A minibinder against L-dopachrome isomerase from Pythium oligandrum

The starting design was a 94-residue minibinder that laid two helices across a surface made mostly of loops on its target, L-dopachrome isomerase from Pythium oligandrum.

Target: MPYIKVATNLRRASFDADSVLKAFSKSLSDTFDRPEAAVMVQLEFGQDLILSGSTESCACAIMFCSHALSSTCKINTQRNPKTYAALSATMFEQFKIPANRVFLNLDDINENNWDFDGKPVGV

Starting binder: NLKARIERIVRRDKRIIRRDKRRVAKLDVRDNYEVAQLDRVLAQEKLVPKGSPRYKALKAEQAGLDRIFKNIDAQYKPLDDQMFYLFMQIRKLQ

The predicted pose of the binder on its target:
Amino acid sequence: MPYIKVATNLRRASFDADSVLKAFSKSLSDTFDRPEAAVMVQLEFGQDLILSGSTESCACAIMFCSHALSSTCKINTQRNPKTYAALSATMFEQFKIPANRVFLNLDDINENNWDFDGKPVGV
Amino acid sequence: NLKARIERIVRRDKRIIRRDKRRVAKLDVRDNYEVAQLDRVLAQEKLVPKGSPRYKALKAEQAGLDRIFKNIDAQYKPLDDQMFYLFMQIRKLQ
């Protein structure tokens, strides 16, 4: 189950936040070949960000991944290039922020440390 | 009665999920081995001139691994789909 937190210093007023949320949700669903019911996207505009000493337009994201019920949602050398490419493409499509102004991180979460409906995802 | 029937369905669904998780764990062993082979190939590619016969052989090995990963992911998909469907069904019934 992928969960992404996306932050940018771009202003919310310049965007349709609902459309941006749906675009990231679809991008993750397509990337991992999993239903959008397994996807969460958090989106934050207007954040105080600096990258490489510059406050020019930039973004960051951390994607949490648990391979429970989503075995292809793995973090490794084989899968990471596709994941980074999909996220970078979505960042550019939605924000027009080039890849050299984006930090992406991936974090693998143990299925027993991930809750849905009051139960660990791993049960 | 209805409550007893729901409990039987939930127990069956949980049993199927556990079986599918065991099958996923076997695929994970294969996947981890093949990722380690990819890591070896990529490390060796850094040590040889691009366009050399050895580099071309390593790229061919990498292409073979790509086909293996596609096959592994194709085996994951029906297991993941079944487990997710049953996971959602259990929550709907409870």

The binder's first helix ran past the target's Lys74 to Arg79 and reached Gly122. Its second helix set Asp80 against the target's Leu69 to Ser71, with Phe84 and Phe87 covering nonpolar surface nearby. All structures and binding outcomes here came from a prediction model, and none was measured in the lab. Each step changed binder residues in the parent, the best design up to that point.

1. Val24, in the first helix, went to Asp, and Met88, in the second, to Glu. They had respectively grazed the target's Ser71 and rested on its Phe116. The variant scored level with the parent, which was kept. Asp24 only brushed the target's His67 and Ala68, and Glu88 held no contact, suggesting that neither position carried much load.

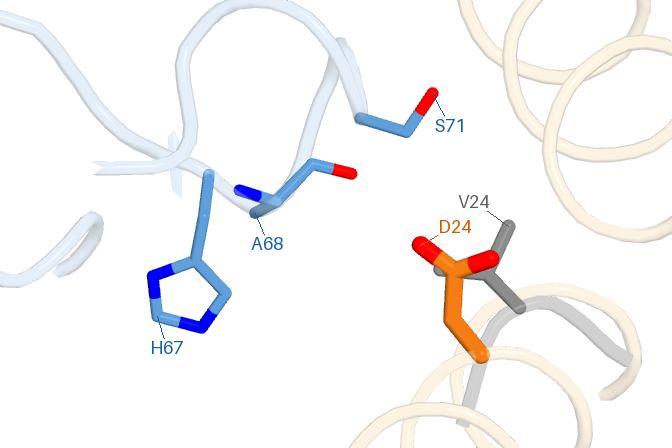
Val24 to Asp near the target's His67, Ala68 and Ser71, with the old side chain gray, the new one orange and target residues blue. Dashes in these pictures mark polar contacts in a single prediction; a bond that most other predictions lack is treated as absent in the text.

2. Val35 went to Ala, Phe69 to Val and Phe84 to Met. They had lain against the target's Asn76, Gln78 and the patch around Pro35, respectively. Predicted binding was worse. Ala35 and Val69 hardly reached the target, while Met84 kept most of its patch, so the smaller side chains probably left gaps.

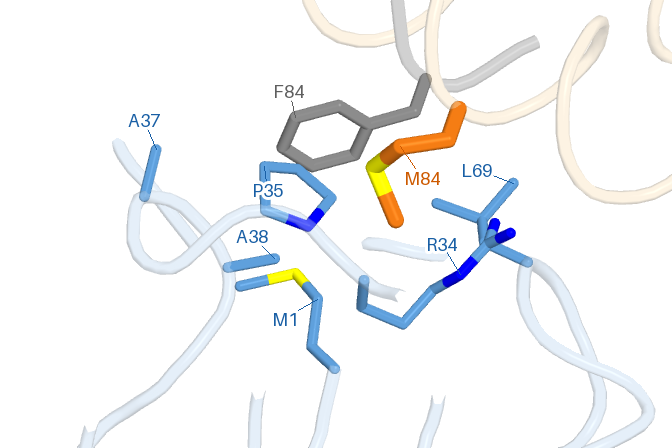
Phe84 to Met beside the target's Arg34, Pro35, Ala38 and Leu69.

3. Phe69 went to Arg, Asp81 to Gln and Met83 to Ile. Asp81 had formed a salt bridge with the target's Arg34, and the other two had touched its Gln78 and Leu69. The set was computed to be unfavorable. Arg69 brought positive charge close to the target's Arg79, and Gln81 lost the bridge; either could have hurt.

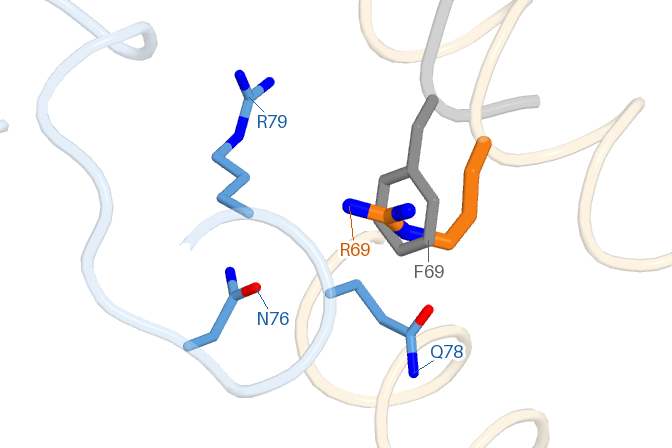
Phe69 to Arg near the target's Gln78 and Arg79.

4. Val35, which sat against the target's Asn76, went to Tyr. The model judged this variant far less likely to bind and could not place it reliably. An aromatic ring was probably too large for the site.

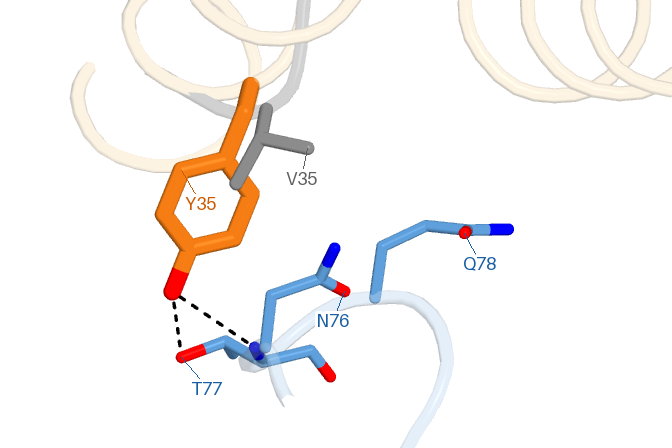
Val35 to Tyr beside the target's Asn76, Thr77 and Gln78.

5. Lys14 went to Glu and Met83 to Ala. The lysine had no stable partner, and the methionine lay on the target's Leu69. This design was predicted to bind better and became the parent. Glu14 had no partner either, and Ala83 only skimmed Leu69. The binder's Lys21 added a hydrogen bond to the target's Val121 backbone, but the contacts did not clearly explain the gain.

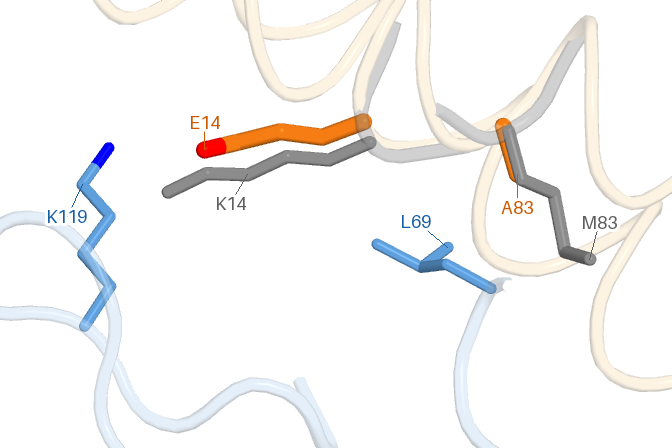
Met83 to Ala and Lys14 to Glu, with the target's Leu69 and Lys119.

6. Lys21 went to Glu and Asp80 to Asn. Lys21 had hydrogen-bonded to the target's backbone at Val121 and Gly122, and Asp80 to both the backbone and side chain of its Ser71. The pair scored below the parent. All those bonds vanished. Glutamate cannot donate to backbone carbonyls, and neutral asparagine is a weaker acceptor than aspartate, so both may have contributed.

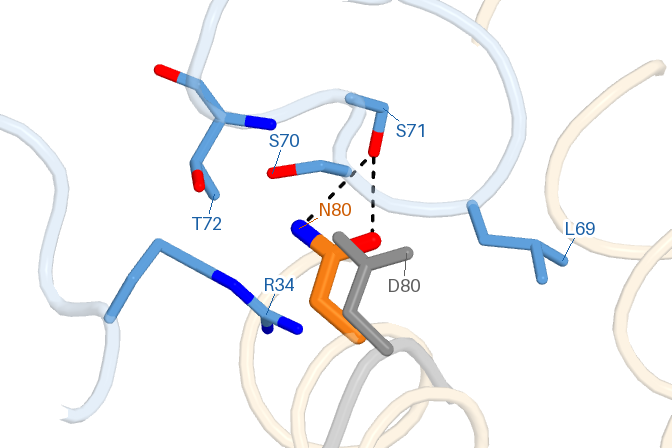
Asp80 to Asn among the target's Arg34 and Leu69 to Thr72.

7. Leu42 went to Glu, Asp73 to Thr and Gln94 to Glu. Leu42 had grazed the target's Thr77, Asp73 had paired with its Arg79, and Gln94, at the binder's end, had no lasting contact in this parent. Together the changes were predicted to improve binding, and all were carried forward. Glu42 hydrogen-bonded to the target's Gln78, Thr73 did likewise with Arg79, and Glu94 formed a salt bridge with Lys119. New polar pairings at both ends of the interface plausibly helped.

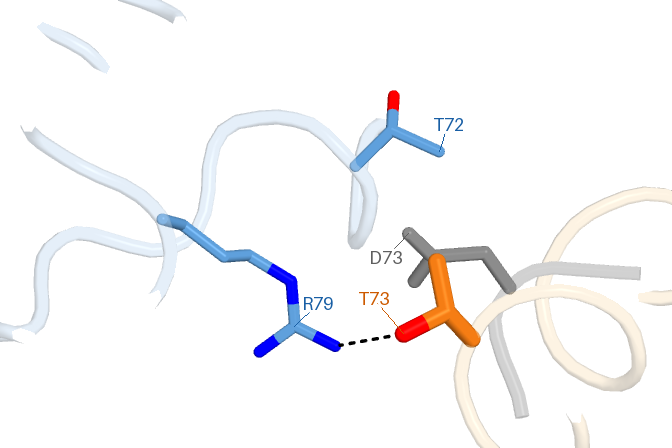
Asp73 to Thr beside the target's Thr72 and Arg79.

8. Lys21 went to Ile. In this parent it had paired with the target's Glu111 and bonded to the Gly122 backbone. The variant scored above the parent and replaced it. Ile21 nestled against the target's Ala68, Leu69, Glu111 and Gly122. Burying a branched nonpolar side chain there apparently outweighed the lost polar bonds.

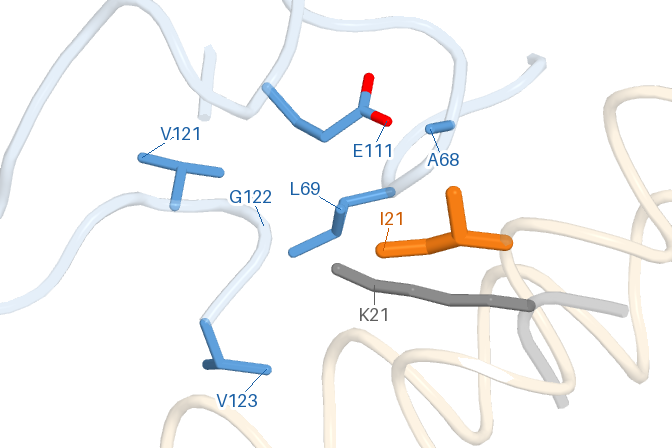
Lys21 to Ile among the target's Ala68, Leu69, Glu111 and Gly122.

9. Asp80 went to Ser, Phe84 to Ile and Phe87 to Asp. Asp80 had engaged the target's Arg34 and Ser71, Phe84 its Pro35 patch, and Phe87 its Met1, Leu69, Phe116, Val121 and Val123. Predicted binding was far worse, and no dependable complex emerged. Three central contacts changed at once, though a charge in Phe87's greasy site seemed especially costly.

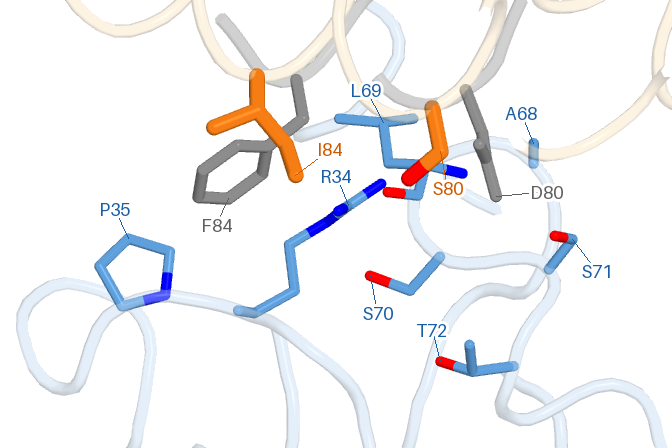
Asp80 to Ser and Phe84 to Ile, laid onto the parent's pose near the target's Arg34, Pro35 and Ser71.

10. Lys77, which paired with the target's Asp33, went to Pro, and Asp80, held by its Arg34 and Ser71, went to Glu. The model rated the result less likely to bind. Both salt bridges disappeared, and the longer Glu80 paired with the target's Lys74 instead. Proline may also have strained the second helix.

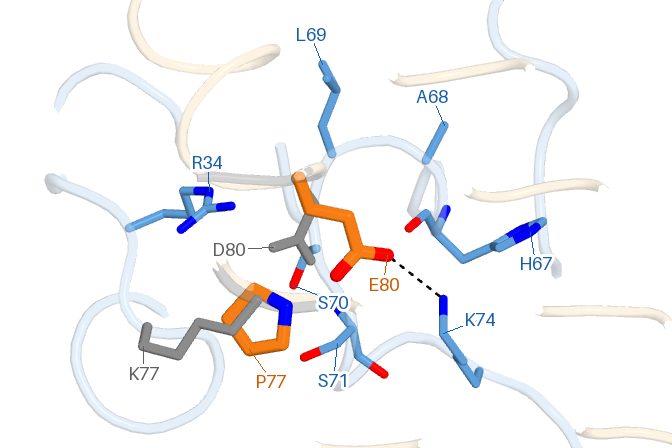
Asp80 to Glu and Lys77 to Pro near the target's Arg34, Ser71 and Lys74.

11. Glu14 went to Arg, Leu38 to Thr and Asp39 to Ile. By now Glu14 paired with the target's Lys119 and touched Val123, while Leu38 lay on the target's Gln78 and Asp39 bonded to its Thr77 and Gln78. The changes were predicted to impair binding. Thr38 kept its contact, but the salt bridge and Asp39's hydrogen bonds were gone, a likely cause.

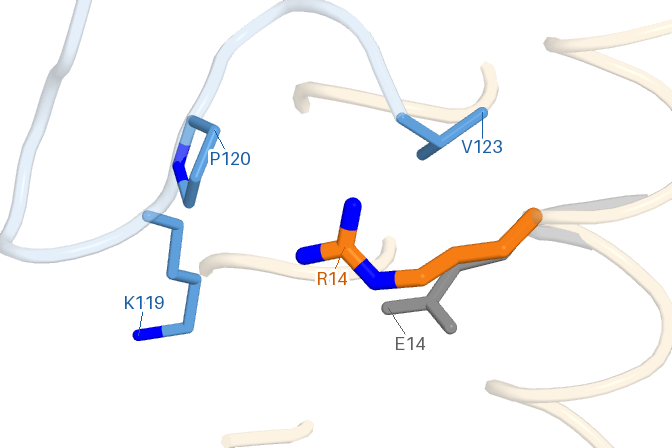
Glu14 to Arg near the target's Lys119, Pro120 and Val123.

12. Glu14, partner of the target's Lys119, went to Lys, and Glu42, bonded to its Gln78, went to Gln. Computed binding was about the same, and the parent stayed. Lys14 still touched the target's Val123, and Gln42 kept the hydrogen bond. The salt bridge at position 14 therefore looked dispensable.

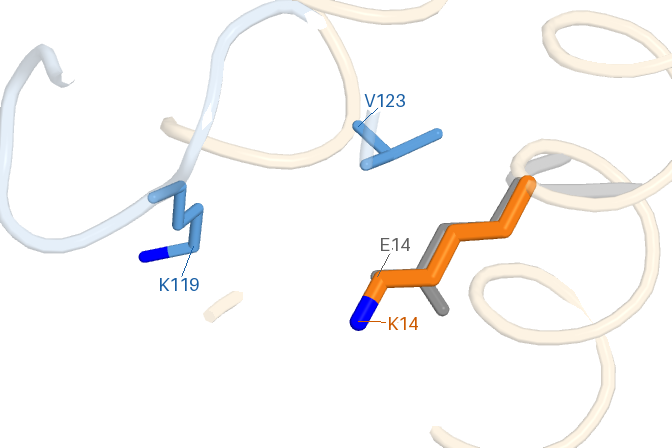
Glu14 to Lys beside the target's Lys119 and Val123.

13. Val35 went to Ile and Leu38 to Phe. Both had touched the target's Gln78, and Val35 also its Asn76. The variant scored far below the parent. Those contacts survived, but farther along the helix the binder lost its hold on the target's Ala68 and Lys119 and part of its grip on Val123. The added bulk may have shifted the helix.

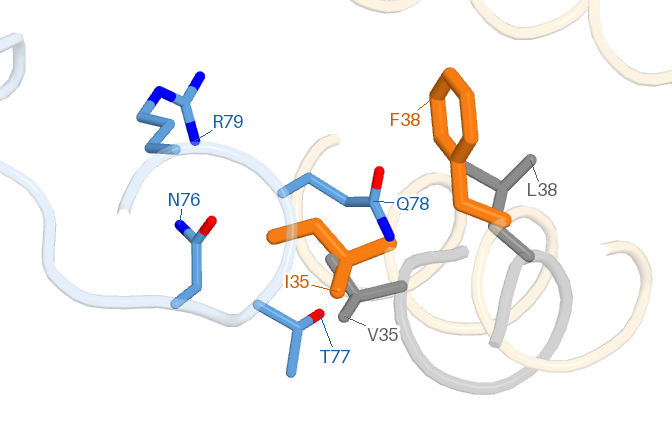
Val35 to Ile and Leu38 to Phe along the target's Asn76 to Arg79.

14. Glu14, in contact with the target's Lys119 and Val123, went to Arg alone. This was computed to be unfavorable. Arg14 placed like charge near Lys119, and the binder's residues 14, 17 and 18 all left Val123. Since lysine had been tolerated in step 12, the lost packing may have mattered more than the charge itself.

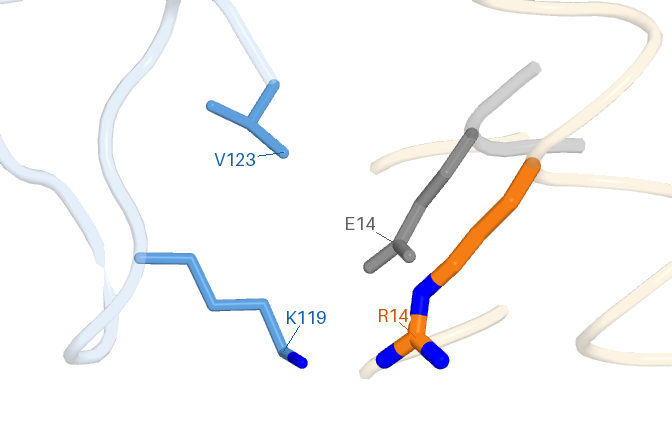
Glu14 to Arg with the target's Lys119 and Val123.

15. Ile21 went to Leu and Asp31 to Ser. Ile21 had filled the site by the target's Ala68, and Asp31 had bridged its Lys74 and Arg79. The design was predicted to bind much worse. Leu21 retained only the target's Leu69, and Ser31 made neither salt bridge, so poorer fit and lost charge were both plausible causes.

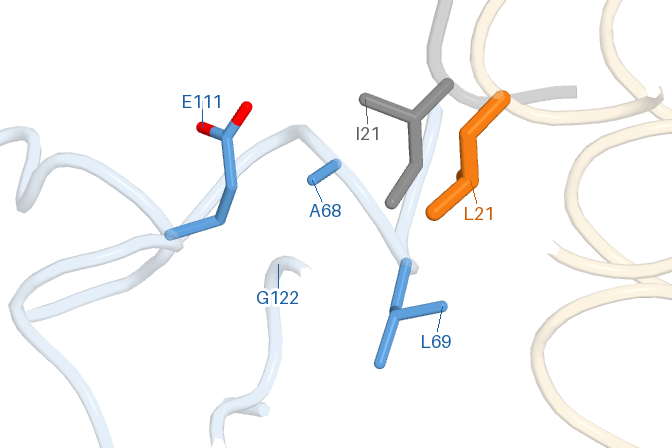
Ile21 to Leu among the target's Ala68, Leu69, Glu111 and Gly122.

16. Asp39 went to Phe, Lys77 to Pro and Ile90 to Ser. They had met the target's Thr77 and Gln78, its Asp33, and its Lys119, respectively. By the model, binding became far less likely, with no trustworthy placement. A ring replacing a hydrogen-bond acceptor and a proline within a helix were both suspects.

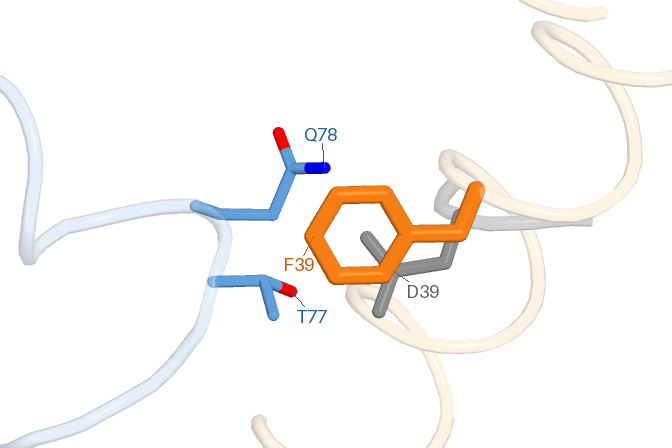
Asp39 to Phe, laid onto the parent's pose beside the target's Thr77 and Gln78.

17. Val35 went to Phe, Phe84 to Met and Phe87 to Gln. Val35 had rested on the target's Asn76 and Gln78, and the phenylalanines on its patches around Pro35 and Phe116. The set was computed to be strongly unfavorable, leaving the complex uncertain. A ring at position 35 echoed step 4, and polar Gln87 probably suited its nonpolar site poorly.

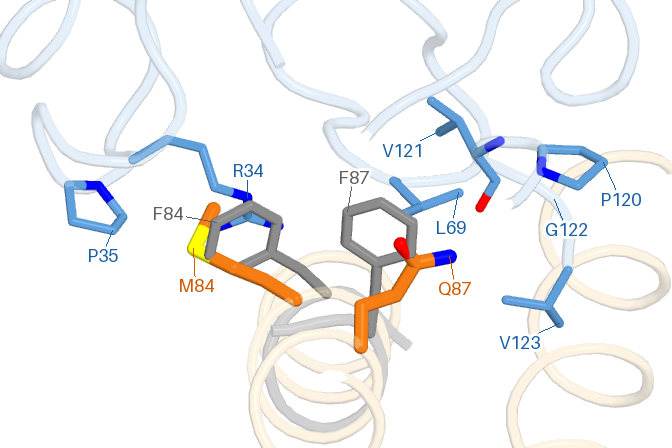
Phe87 to Gln and Phe84 to Met, laid onto the parent's pose near the target's Pro35, Leu69 and Val121.

18. Glu14 and Ile21 both went to Lys, their starting identity. They had touched the target's Lys119 and Val123, and its site around Ala68, respectively. The variant scored below the parent. Lys14 found no partner, and Lys21 traded its packing for a salt bridge with the target's Glu111. Given steps 8 and 12, losing isoleucine was the likelier cause.

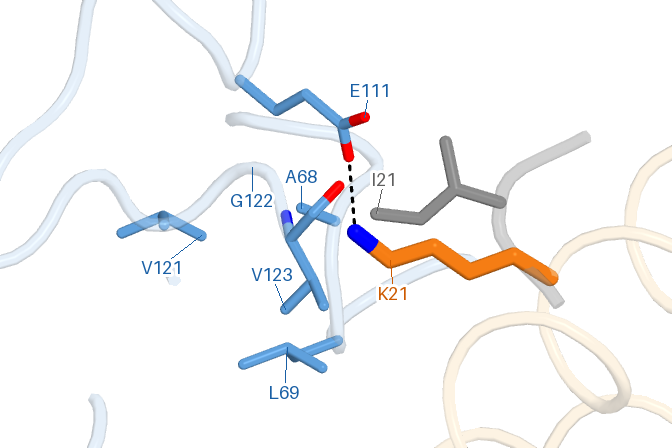
Ile21 to Lys among the target's Ala68, Leu69, Glu111 and Gly122.

19. Glu14, beside the target's Lys119 and Val123, went to Ile, and Asp80, bonded to its Arg34 and Ser71, went to Met. The changes were predicted to impair binding severely, and the model found no convincing arrangement. Methionine could not reproduce aspartate's polar bonds, the probable explanation, although it was not tested alone.

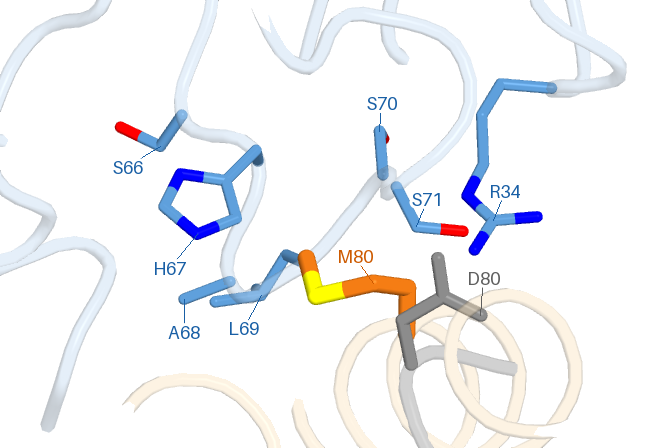
Asp80 to Met, laid onto the parent's pose near the target's Arg34 and Ser66 to Ser71.

The best design was the one from step 8, carrying Glu14, Ile21, Glu42, Thr73, Ala83 and Glu94. It was predicted to bind far better than the start, with a confidently modelled interface.

Final binder: NLKARIERIVRRDERIIRRDIRRVAKLDVRDNYEVAQLDRVEAQEKLVPKGSPRYKALKAEQAGLDRIFKNITAQYKPLDDQAFYLFMQIRKLE

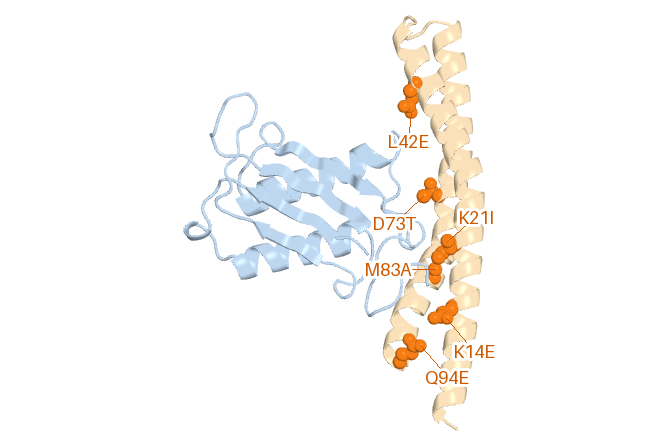
The final complex, with the target pale blue, the binder pale orange and the side chains that differ from the start as orange spheres.

The predictions favored nonpolar anchors on the binder: Ile21 against the target's Ala68 and Leu69, Phe84 on Pro35 and Ala38, and Phe87 among Leu69, Phe116 and Val121. They also favored keeping Asp80 for the target's Ser71 and Arg34, Asp31 for its Lys74 and Arg79, and hydrogen-bonding side chains at binder positions 39, 42 and 73 for its Thr77 to Arg79. The binder's Lys77 and Glu94 complemented the target's Asp33 and Lys119, and compact Val35 suited the surface at Asn76.

On the binder, the model disfavored a ring at position 35 and arginine at 14, and it preferred isoleucine to lysine at 21. Added bulk at 35 and 38, proline at 77, any tested replacement of Asp80 and polar residues at 87 also looked worth avoiding, though that evidence came from combined changes.